# Mutating a minibinder against the ribonuclease P protein

The target is the protein component of ribonuclease P from Alphaproteobacteria.

Target sequence: MQRPLTILTRRADFLAANKGLRIARAGFVLLALPNGGQGKRFGITVTKRIGNAVVRNRMKRRFRALLREKLPTEGLPDHDHVMIGREGGIERDFSLLREELTVALARATAGKGDPPRRPRGAGRGTGRGAGGKVSRRP

Starting binder: QDEEEEEEDAFELMMYLINEANPDDSKDIERYFEELSESGKPFTVSDVDEWLEENGYDEYIDQ

Co-folded model of the target and the binder:
Amino acid sequence: MQRPLTILTRRADFLAANKGLRIARAGFVLLALPNGGQGKRFGITVTKRIGNAVVRNRMKRRFRALLREKLPTEGLPDHDHVMIGREGGIERDFSLLREELTVALARATAGKGDPPRRPRGAGRGTGRGAGGKVSRRP
Amino acid sequence: QDEEEEEEDAFELMMYLINEANPDDSKDIERYFEELSESGKPFTVSDVDEWLEENGYDEYIDQ
């Protein structure tokens, strides 16, 4: 008896997912957060900064199809899965997105979210790194 | 109806910025949006862009 996938509707649930595992790929960011026994749930956001309405609606449809395909067997039990669109997802090959989601879900299942992000050009140790992105302030 | 769409646009923008901005900046941005959401007040993309500009985050404002 398989439970149907639940679509997240509350903004608070989307924001909370930022505290979970984060796996970034060229076309999307996947967030995964335990939800206290509420089954597999998902949500999708795609900002207008990505593109116009045609681009955004197409990306949302493609992401929804992928999540509905993959979460039943590969999704994390009792987790919220939030998929955030990125510029690299525009016109990205659907089979490639599928593979990337498969890998992202496998990493999330293994508890191997992305390492903490480091500021670009600023996070060097005491050794080298003088050539980093140390911008002059205007 | 346009106001509801603008609020949804602002929310989706928040999720994008939290996850795309420089990590030091994204912590600031996340805190701001958490406070906005707790306030219960409506907000728009213009509100977000104004906050970004006021706080030196101009690079995240769409051109």

All structures and outcomes here are computed, so each verdict reflects the predicted quality of an interface that no experiment has tested.

## N19V + A21Q + D62K

What happens when the binder's helix 1 takes N19V and its loops take A21Q and D62K?

The variant is far inferior by the score, and the starting binder remains the working design. Binder Asn19 normally hydrogen-bonds to target Asn18 and Arg22, and a valine side chain cannot make such bonds. That may explain why no reliable complex emerges, though the other mutations could contribute.

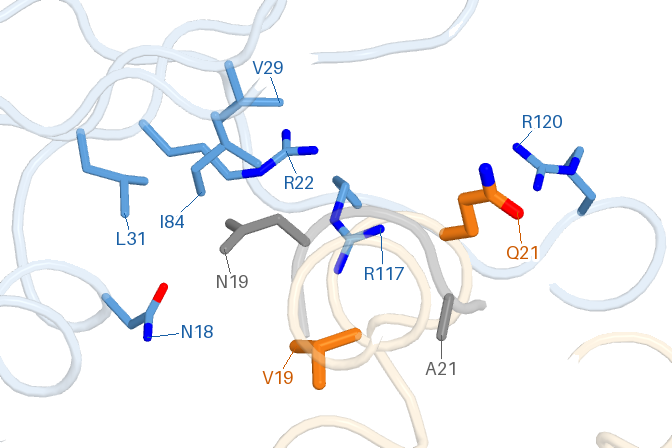
N19V and A21Q overlaid on the earlier pose near target Asn18, Arg22 and Arg117, with old side chains gray, new ones orange and target residues blue. These views use one predicted model apiece and draw its polar contacts as dashes; the discussion ignores those that don't recur across predictions.

## E8Q + P23E + F43Y

How does the binder fare with E8Q in helix 1, P23E in helix 2 and F43Y in a loop?

It is superior by the score and becomes the working design. Binder Gln8 hydrogen-bonds to target Arg11, which the old glutamate only grazed. Binder Glu23 trades proline's contacts with target Arg118 and Pro119 for a hydrogen bond to the target backbone at Arg117, while binder Tyr43 just brushes target Arg11. Either bond could help, but neither is tested alone.

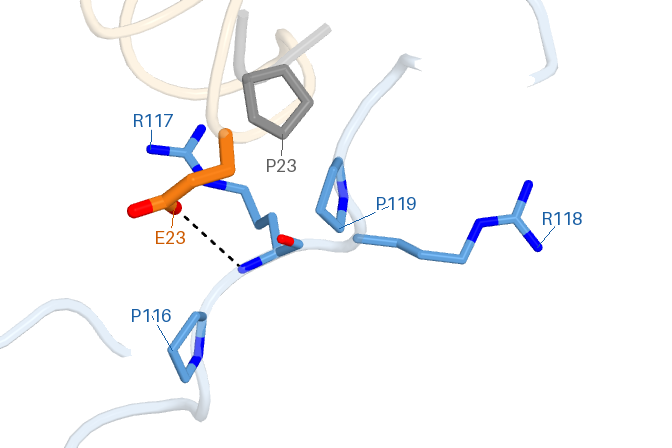
P23E beside target Pro116, Arg117, Arg118 and Pro119.

## Q8W + E23W + E59W

What do tryptophans do at binder positions 8 and 23 in the helices and 59 in a loop?

They make the design far inferior by the score. Binder Trp59 lies against target Arg120 in place of a salt bridge, and the other two find no lasting partner. The binder sits differently, plausibly because polar links to target Arg11, Arg117 and Arg120 disappear together.

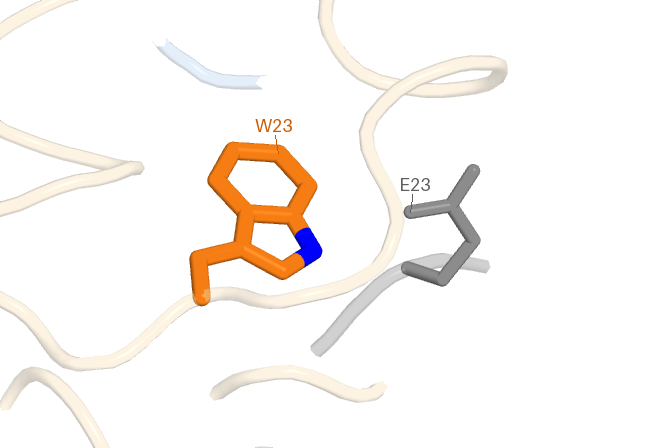
E23W with the old binder overlaid on the new pose and no target residue near enough to draw.

## L13S + N19M + A21Q

Do L13S and N19M in helix 1, with A21Q just beyond it, help or hurt?

This combination is far inferior by the score. It cannot be placed reliably on the target, so any explanation rests on the old contacts. Serine offers less surface than binder Leu13 does to target Arg49, and methionine lacks the hydrogen-bonding amide of binder Asn19.

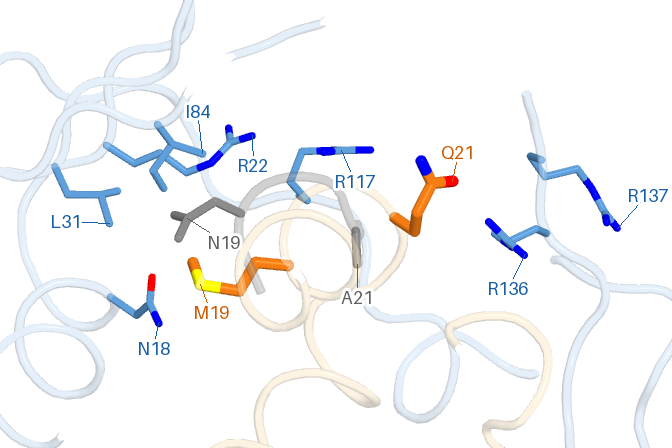
N19M and A21Q with target Asn18, Arg22, Ile84 and Arg117.

## L13V + N55R + E59L

What follows from L13V in helix 1, N55R in helix 3 and E59L in the loop after it?

The result is inferior by the score. Binder Val13 loses leucine's contact with target Arg49, which binder Leu59 takes up while giving up a salt bridge to target Arg120. Binder Arg55 only skims target Arg136. The repositioned binder forms new polar bonds elsewhere, apparently without making up the loss.

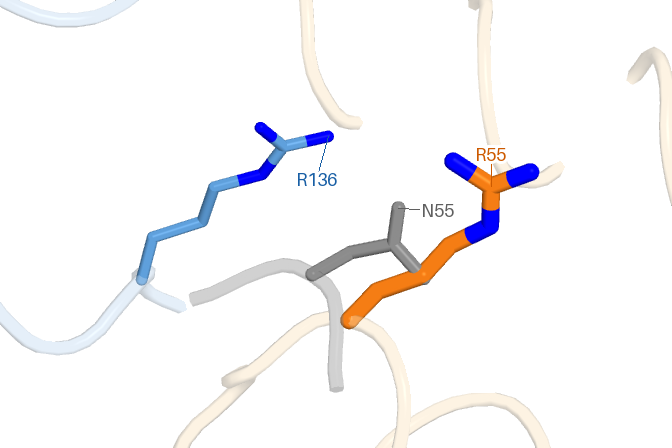
N55R beside target Arg136.

## N22P + E23P + Y57L

How does the design respond to N22P and E23P at the start of helix 2, plus Y57L in a loop?

It is about level by the score, so the working design stays. Binder Pro23 rests along target Arg117, Arg118 and Pro119, perhaps offsetting glutamate's lost hydrogen bond. Binder Pro22 makes only faint contact, and position 57 stays off the interface.

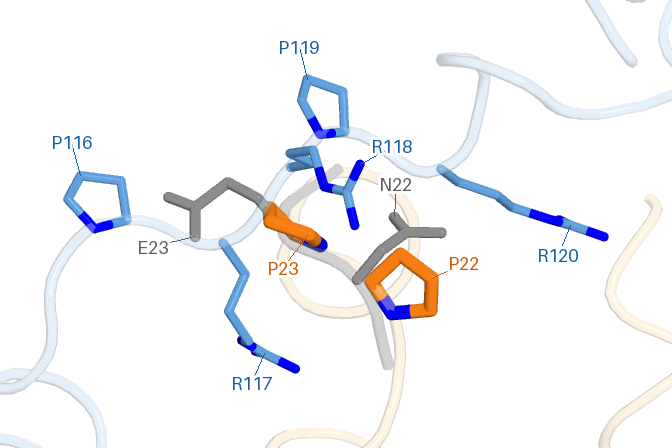
N22P and E23P along the target loop from Pro116 to Arg120.

## I18M + D49A + N55D

Where does I18M in helix 1 lead when joined by D49A and N55D in helix 3?

It leads to a design far inferior by the score. Binder Met18 reaches target Leu15, but its backbone no longer bonds to target Arg117, and salt bridges to target Lys60 and Arg120 vanish elsewhere. The helix 3 positions have little contact before or after, so any effect of theirs is probably indirect.

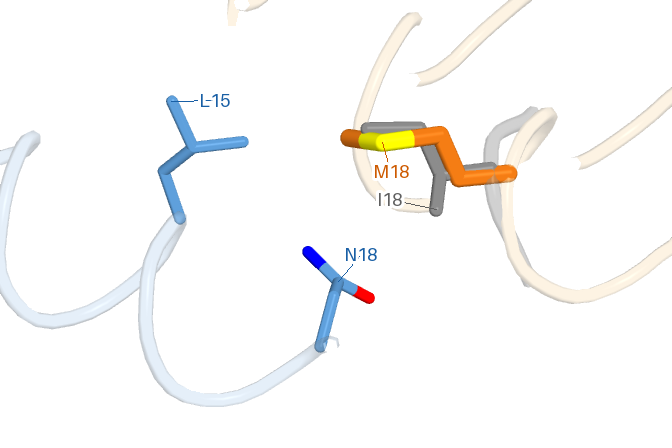
I18M beside target Leu15 and Asn18.

## F11A + N19V + S26T

What if helix 1 carries F11A and N19V, and helix 2 carries S26T?

By the score, this is far inferior, and no dependable complex is predicted. Alanine removes the ring that binder Phe11 sets against target Arg11, Phe14 and Thr45, while valine again removes the amide at binder position 19. Either loss could be responsible, as could disturbing binder Ser26's hydrogen bond to target Arg117.

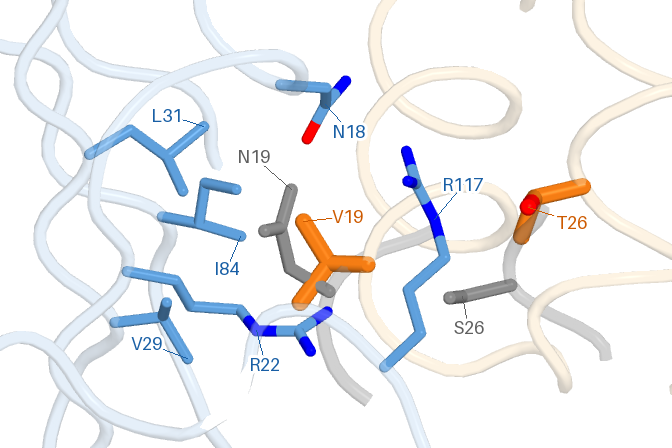
N19V and S26T with target Asn18, Arg22 and Arg117.

## L13H + N22L + E59Y

How does L13H in helix 1 combine with the loop mutations N22L and E59Y?

Together they are far inferior by the score. Binder His13 leaves target Arg49, and binder Leu22 and Tyr59 exchange target Arg120 for Val134. As the binder moves, its Glu12 loses target Thr45, Val46 and Lys60. New nonpolar contacts seem a poor substitute for the old arrangement.

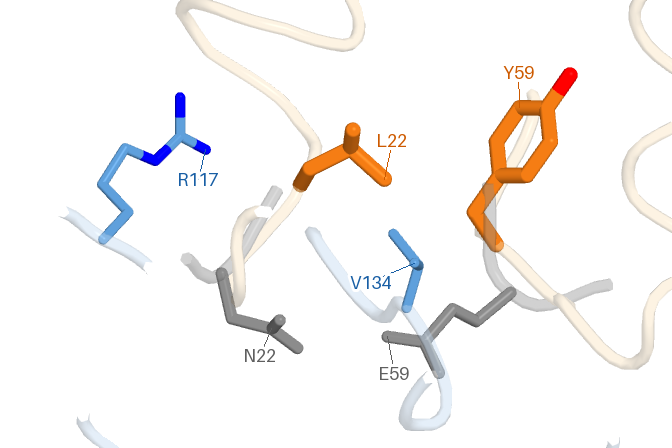
N22L and E59Y with target Arg117 and Val134, the old binder overlaid on the new pose.

## E3P + F33L + S37E

What comes of E3P early in helix 1, with F33L and S37E in helix 2?

The variant is superior by the score and becomes the working design. Where serine hardly reached the target, binder Glu37 lies against target Leu15 and forms a salt bridge with target Arg11. Binder Leu33 keeps the contact with target Leu15, and binder Pro3 has no steady partner. The longer, acidic side chain is the likeliest contributor, although the trial does not isolate it.

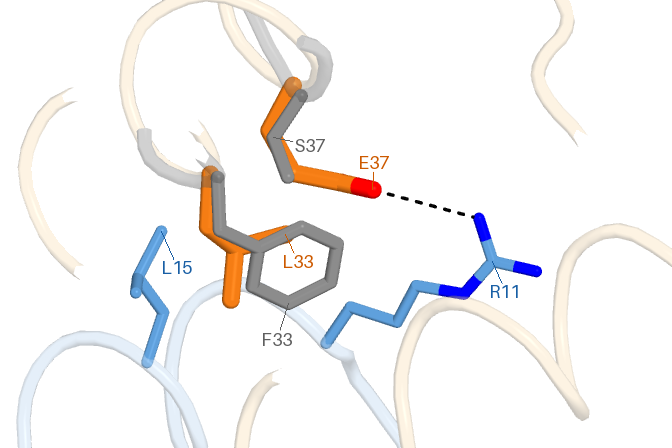
S37E and F33L beside target Arg11 and Leu15.

## F11L + E34A + E37R

What is the effect of F11L in helix 1 alongside E34A and E37R in helix 2?

The design is inferior by the score. Binder Leu11 keeps the ring's partners, target Arg11, Phe14 and Leu15. However, binder Ala34 loses the salt bridge to target Lys19, and binder Arg37 loses the one to target Arg11. This suggests that helix 2 benefits from acids facing these basic residues.

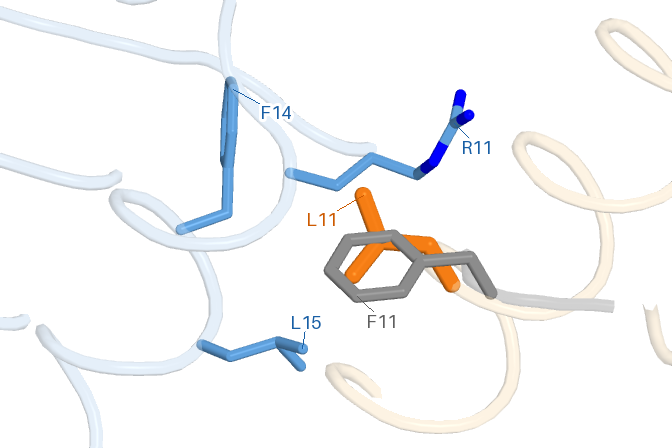
F11L against target Arg11, Phe14 and Leu15.

## E7A + V45I + D62F

How do E7A in helix 1, V45I in helix 3 and D62F in the tail compare with the working design?

They roughly tie by the score and are not kept. Binder Ala7 loses a salt bridge to target Arg11, but binder Glu4 forms one, which may compensate. Binder Phe62 still touches target Arg49 without pairing charges, and binder position 45 remains away from the target.

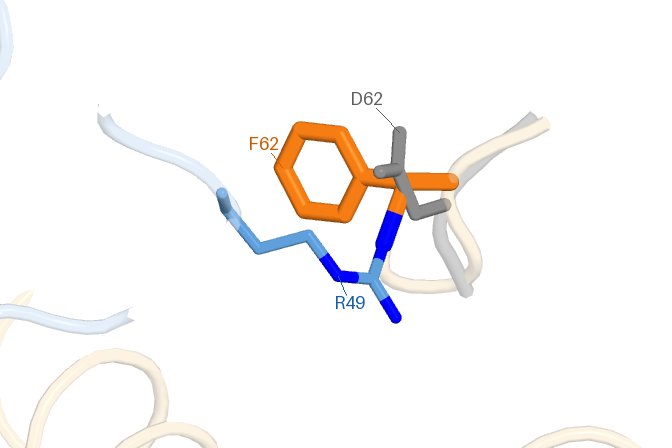
D62F beside target Arg49.

## I18R + N19Y + S26E

What do I18R and N19Y in helix 1 bring, together with S26E in helix 2?

The outcome is far inferior by the score. Binder Tyr19 adds contact with target Leu31 but loses the hydrogen bonds to target Arg22, and binder Arg18 puts a positive charge near that same arginine. These costs may outweigh binder Glu26's new salt bridges to target Arg22 and Arg117.

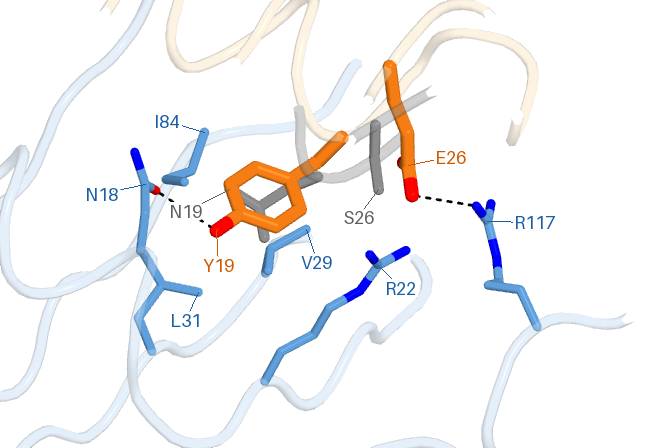
N19Y and S26E with target Asn18, Arg22, Leu31 and Arg117.

## F11D + E34M + D49Y

With one mutation in each helix, F11D, E34M and D49Y, which way does the design go?

It comes out far inferior by the score. Binder Asp11 gains a salt bridge to target Arg11 but gives up target Phe14 and Leu15, a nonpolar patch that probably suits a ring better than a charge. Binder Met34 also loses the bridge to target Lys19, while binder position 49 stays marginal.

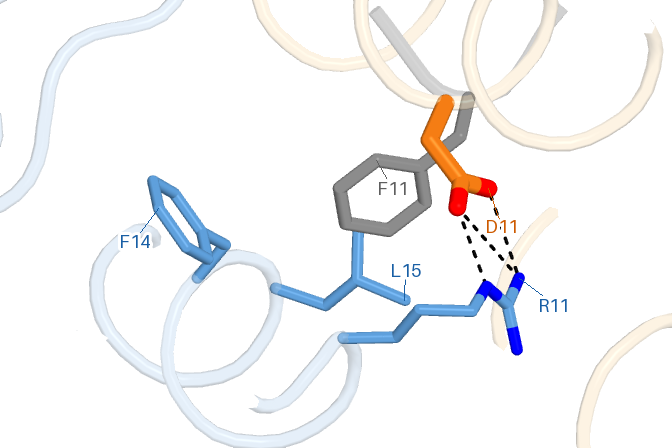
F11D with target Arg11, Phe14 and Leu15.

## E23W + D25E + L33P

What happens when E23W, D25E and L33P all fall in helix 2?

The variant is far inferior by the score. Binder Trp23 spreads along the target loop but loses the hydrogen bond to target Arg117, binder Pro33 leaves target Leu15, and binder position 25 still has no steady partner. Proline within a helix tends to distort it, which may explain the altered placement and binder Glu30's lost bridge to target Lys19.

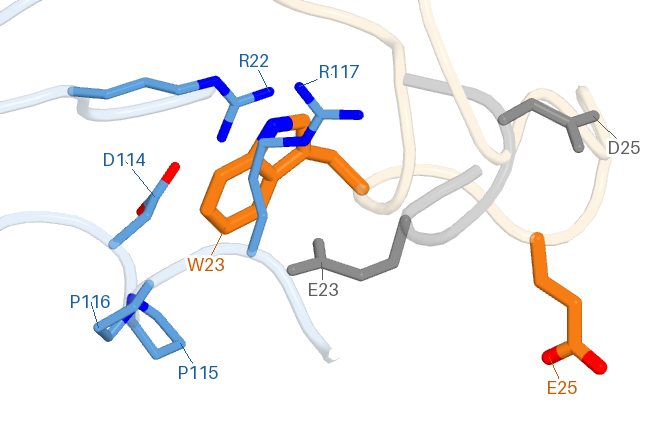
E23W and D25E with target Arg22 and Asp114 through Arg117, the old binder overlaid on the new pose.

## D9Q + E12R + N22E

How does the binder take D9Q and E12R in helix 1, plus N22E in the next loop?

It proves far inferior by the score, with no trustworthy placement. In the working design, binder Asp9 pairs with target Lys48 and binder Glu12 rests on target Thr45. Neutralizing one acid and reversing the other's charge plausibly works against this basic region.

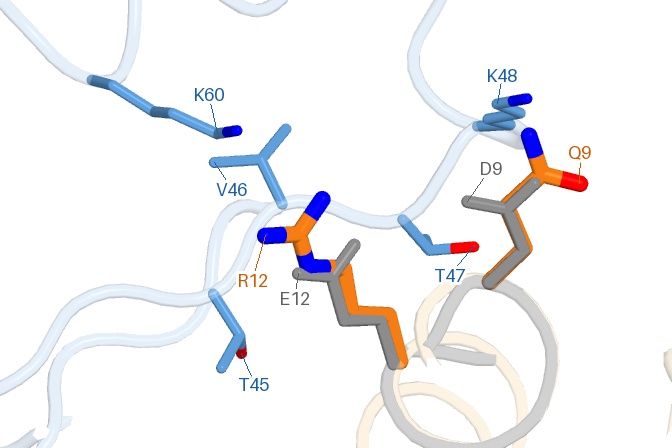
E12R and D9Q overlaid on the earlier pose near target Thr45, Lys48 and Lys60.

## Q1A + D9E + N19Q

What about Q1A at the binder's N-terminus, with D9E and N19Q in helix 1?

The design is essentially unchanged by the score, and the mutations are not carried forward. Binder Glu9 preserves the salt bridge to target Lys48, and binder Gln19 preserves the hydrogen bonds to target Asn18 and Arg22. Position 1 stays out of contact. Extra length appears tolerable when the acid and the amide survive.

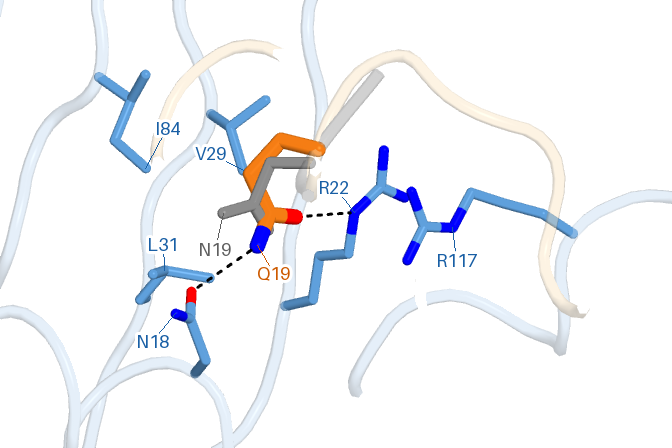
N19Q with target Asn18, Arg22, Val29 and Ile84.

## D9I + N19F + Y60Q

How do D9I and N19F in helix 1 fare with Y60Q in the tail?

They are far inferior by the score, and the complex is too uncertain to interpret. Isoleucine cannot form a salt bridge with target Lys48, and phenylalanine has no amide for target Asn18 and Arg22, so both are suspects. Binder Tyr60 bonds to target Arg49 through its backbone, leaving its side chain's role unclear.

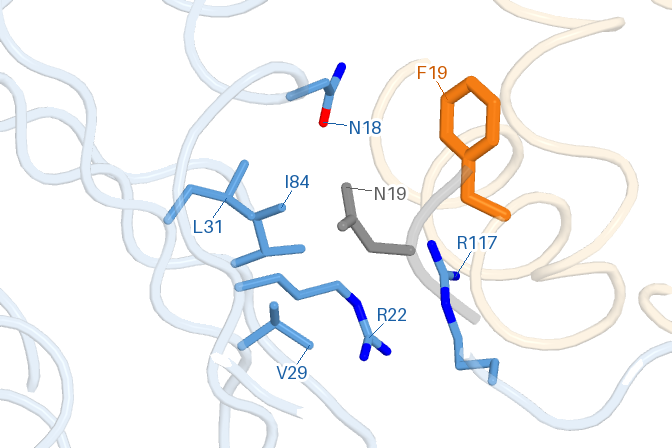
N19F overlaid on the earlier pose near target Asn18, Arg22, Val29 and Ile84.

## F11W + N22V + E59D

What results from F11W in helix 1, with N22V and E59D in the loops?

This variant is far inferior by the score. Binder Trp11 keeps target Arg11 and Phe14 but loses Leu15, and binder Val22 and Asp59 both lose target Arg120. The binder settles differently, perhaps because the larger ring fits poorly or the shorter acid cannot reach its partner.

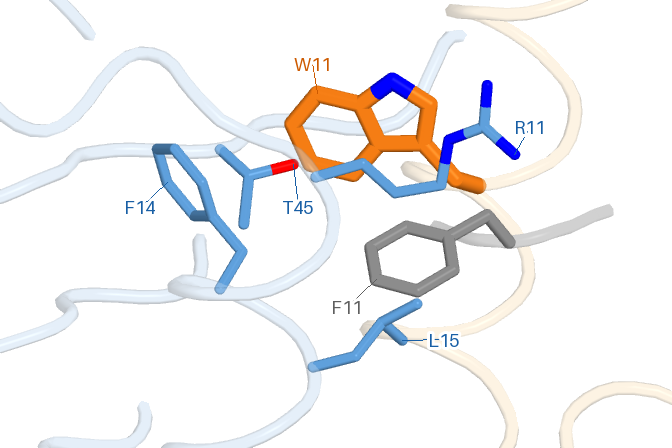
F11W with target Arg11, Phe14, Leu15 and Thr45.

## What this target wants from a binder

The best design carries E3P + E8Q + P23E + F33L + S37E + F43Y. It is far superior to the start by the score, and its interface is predicted with confidence.

Final sequence: QDPEEEEQDAFELMMYLINEANEDDSKDIERYLEELEESGKPYTVSDVDEWLEENGYDEYIDQ

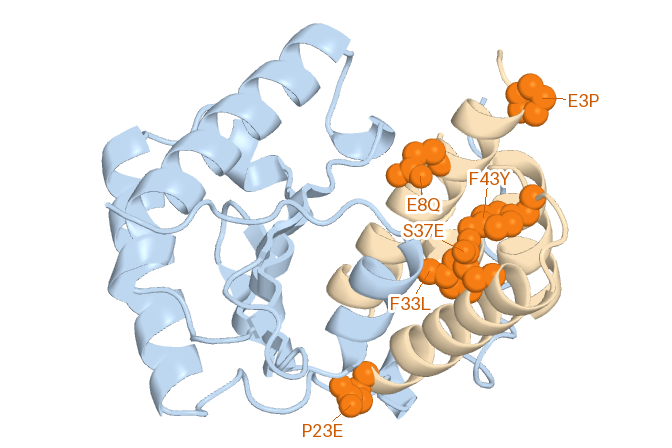
The whole final complex, with the target pale blue, the binder pale orange and side chains that differ from the start as orange spheres.

Because mutations come in groups, preferences at single positions are inferences. In binder helix 1, the predictions favor phenylalanine at position 11 against target Arg11, Phe14 and Leu15, and leucine at 13 against target Arg49. At 19 they favor asparagine or glutamine, whose amide can bond to target Asn18 and Arg22.

Around this core, they favor acids facing the target's basic residues: binder position 9 toward target Lys48, 30 and 34 toward Lys19, 37 toward Arg11, and 59 toward Arg120. Glutamate and proline both appear acceptable at binder position 23, beside target Arg117, and the acids at binder positions 7 and 62 seem replaceable.

The predictions disfavor designs that put nonpolar or aromatic side chains at binder position 19, replace its Phe11 or Leu13, or introduce arginine at 12, 18 or 37. Tryptophan at 23 and proline in the middle of helix 2 likewise appear only in designs predicted to be far inferior.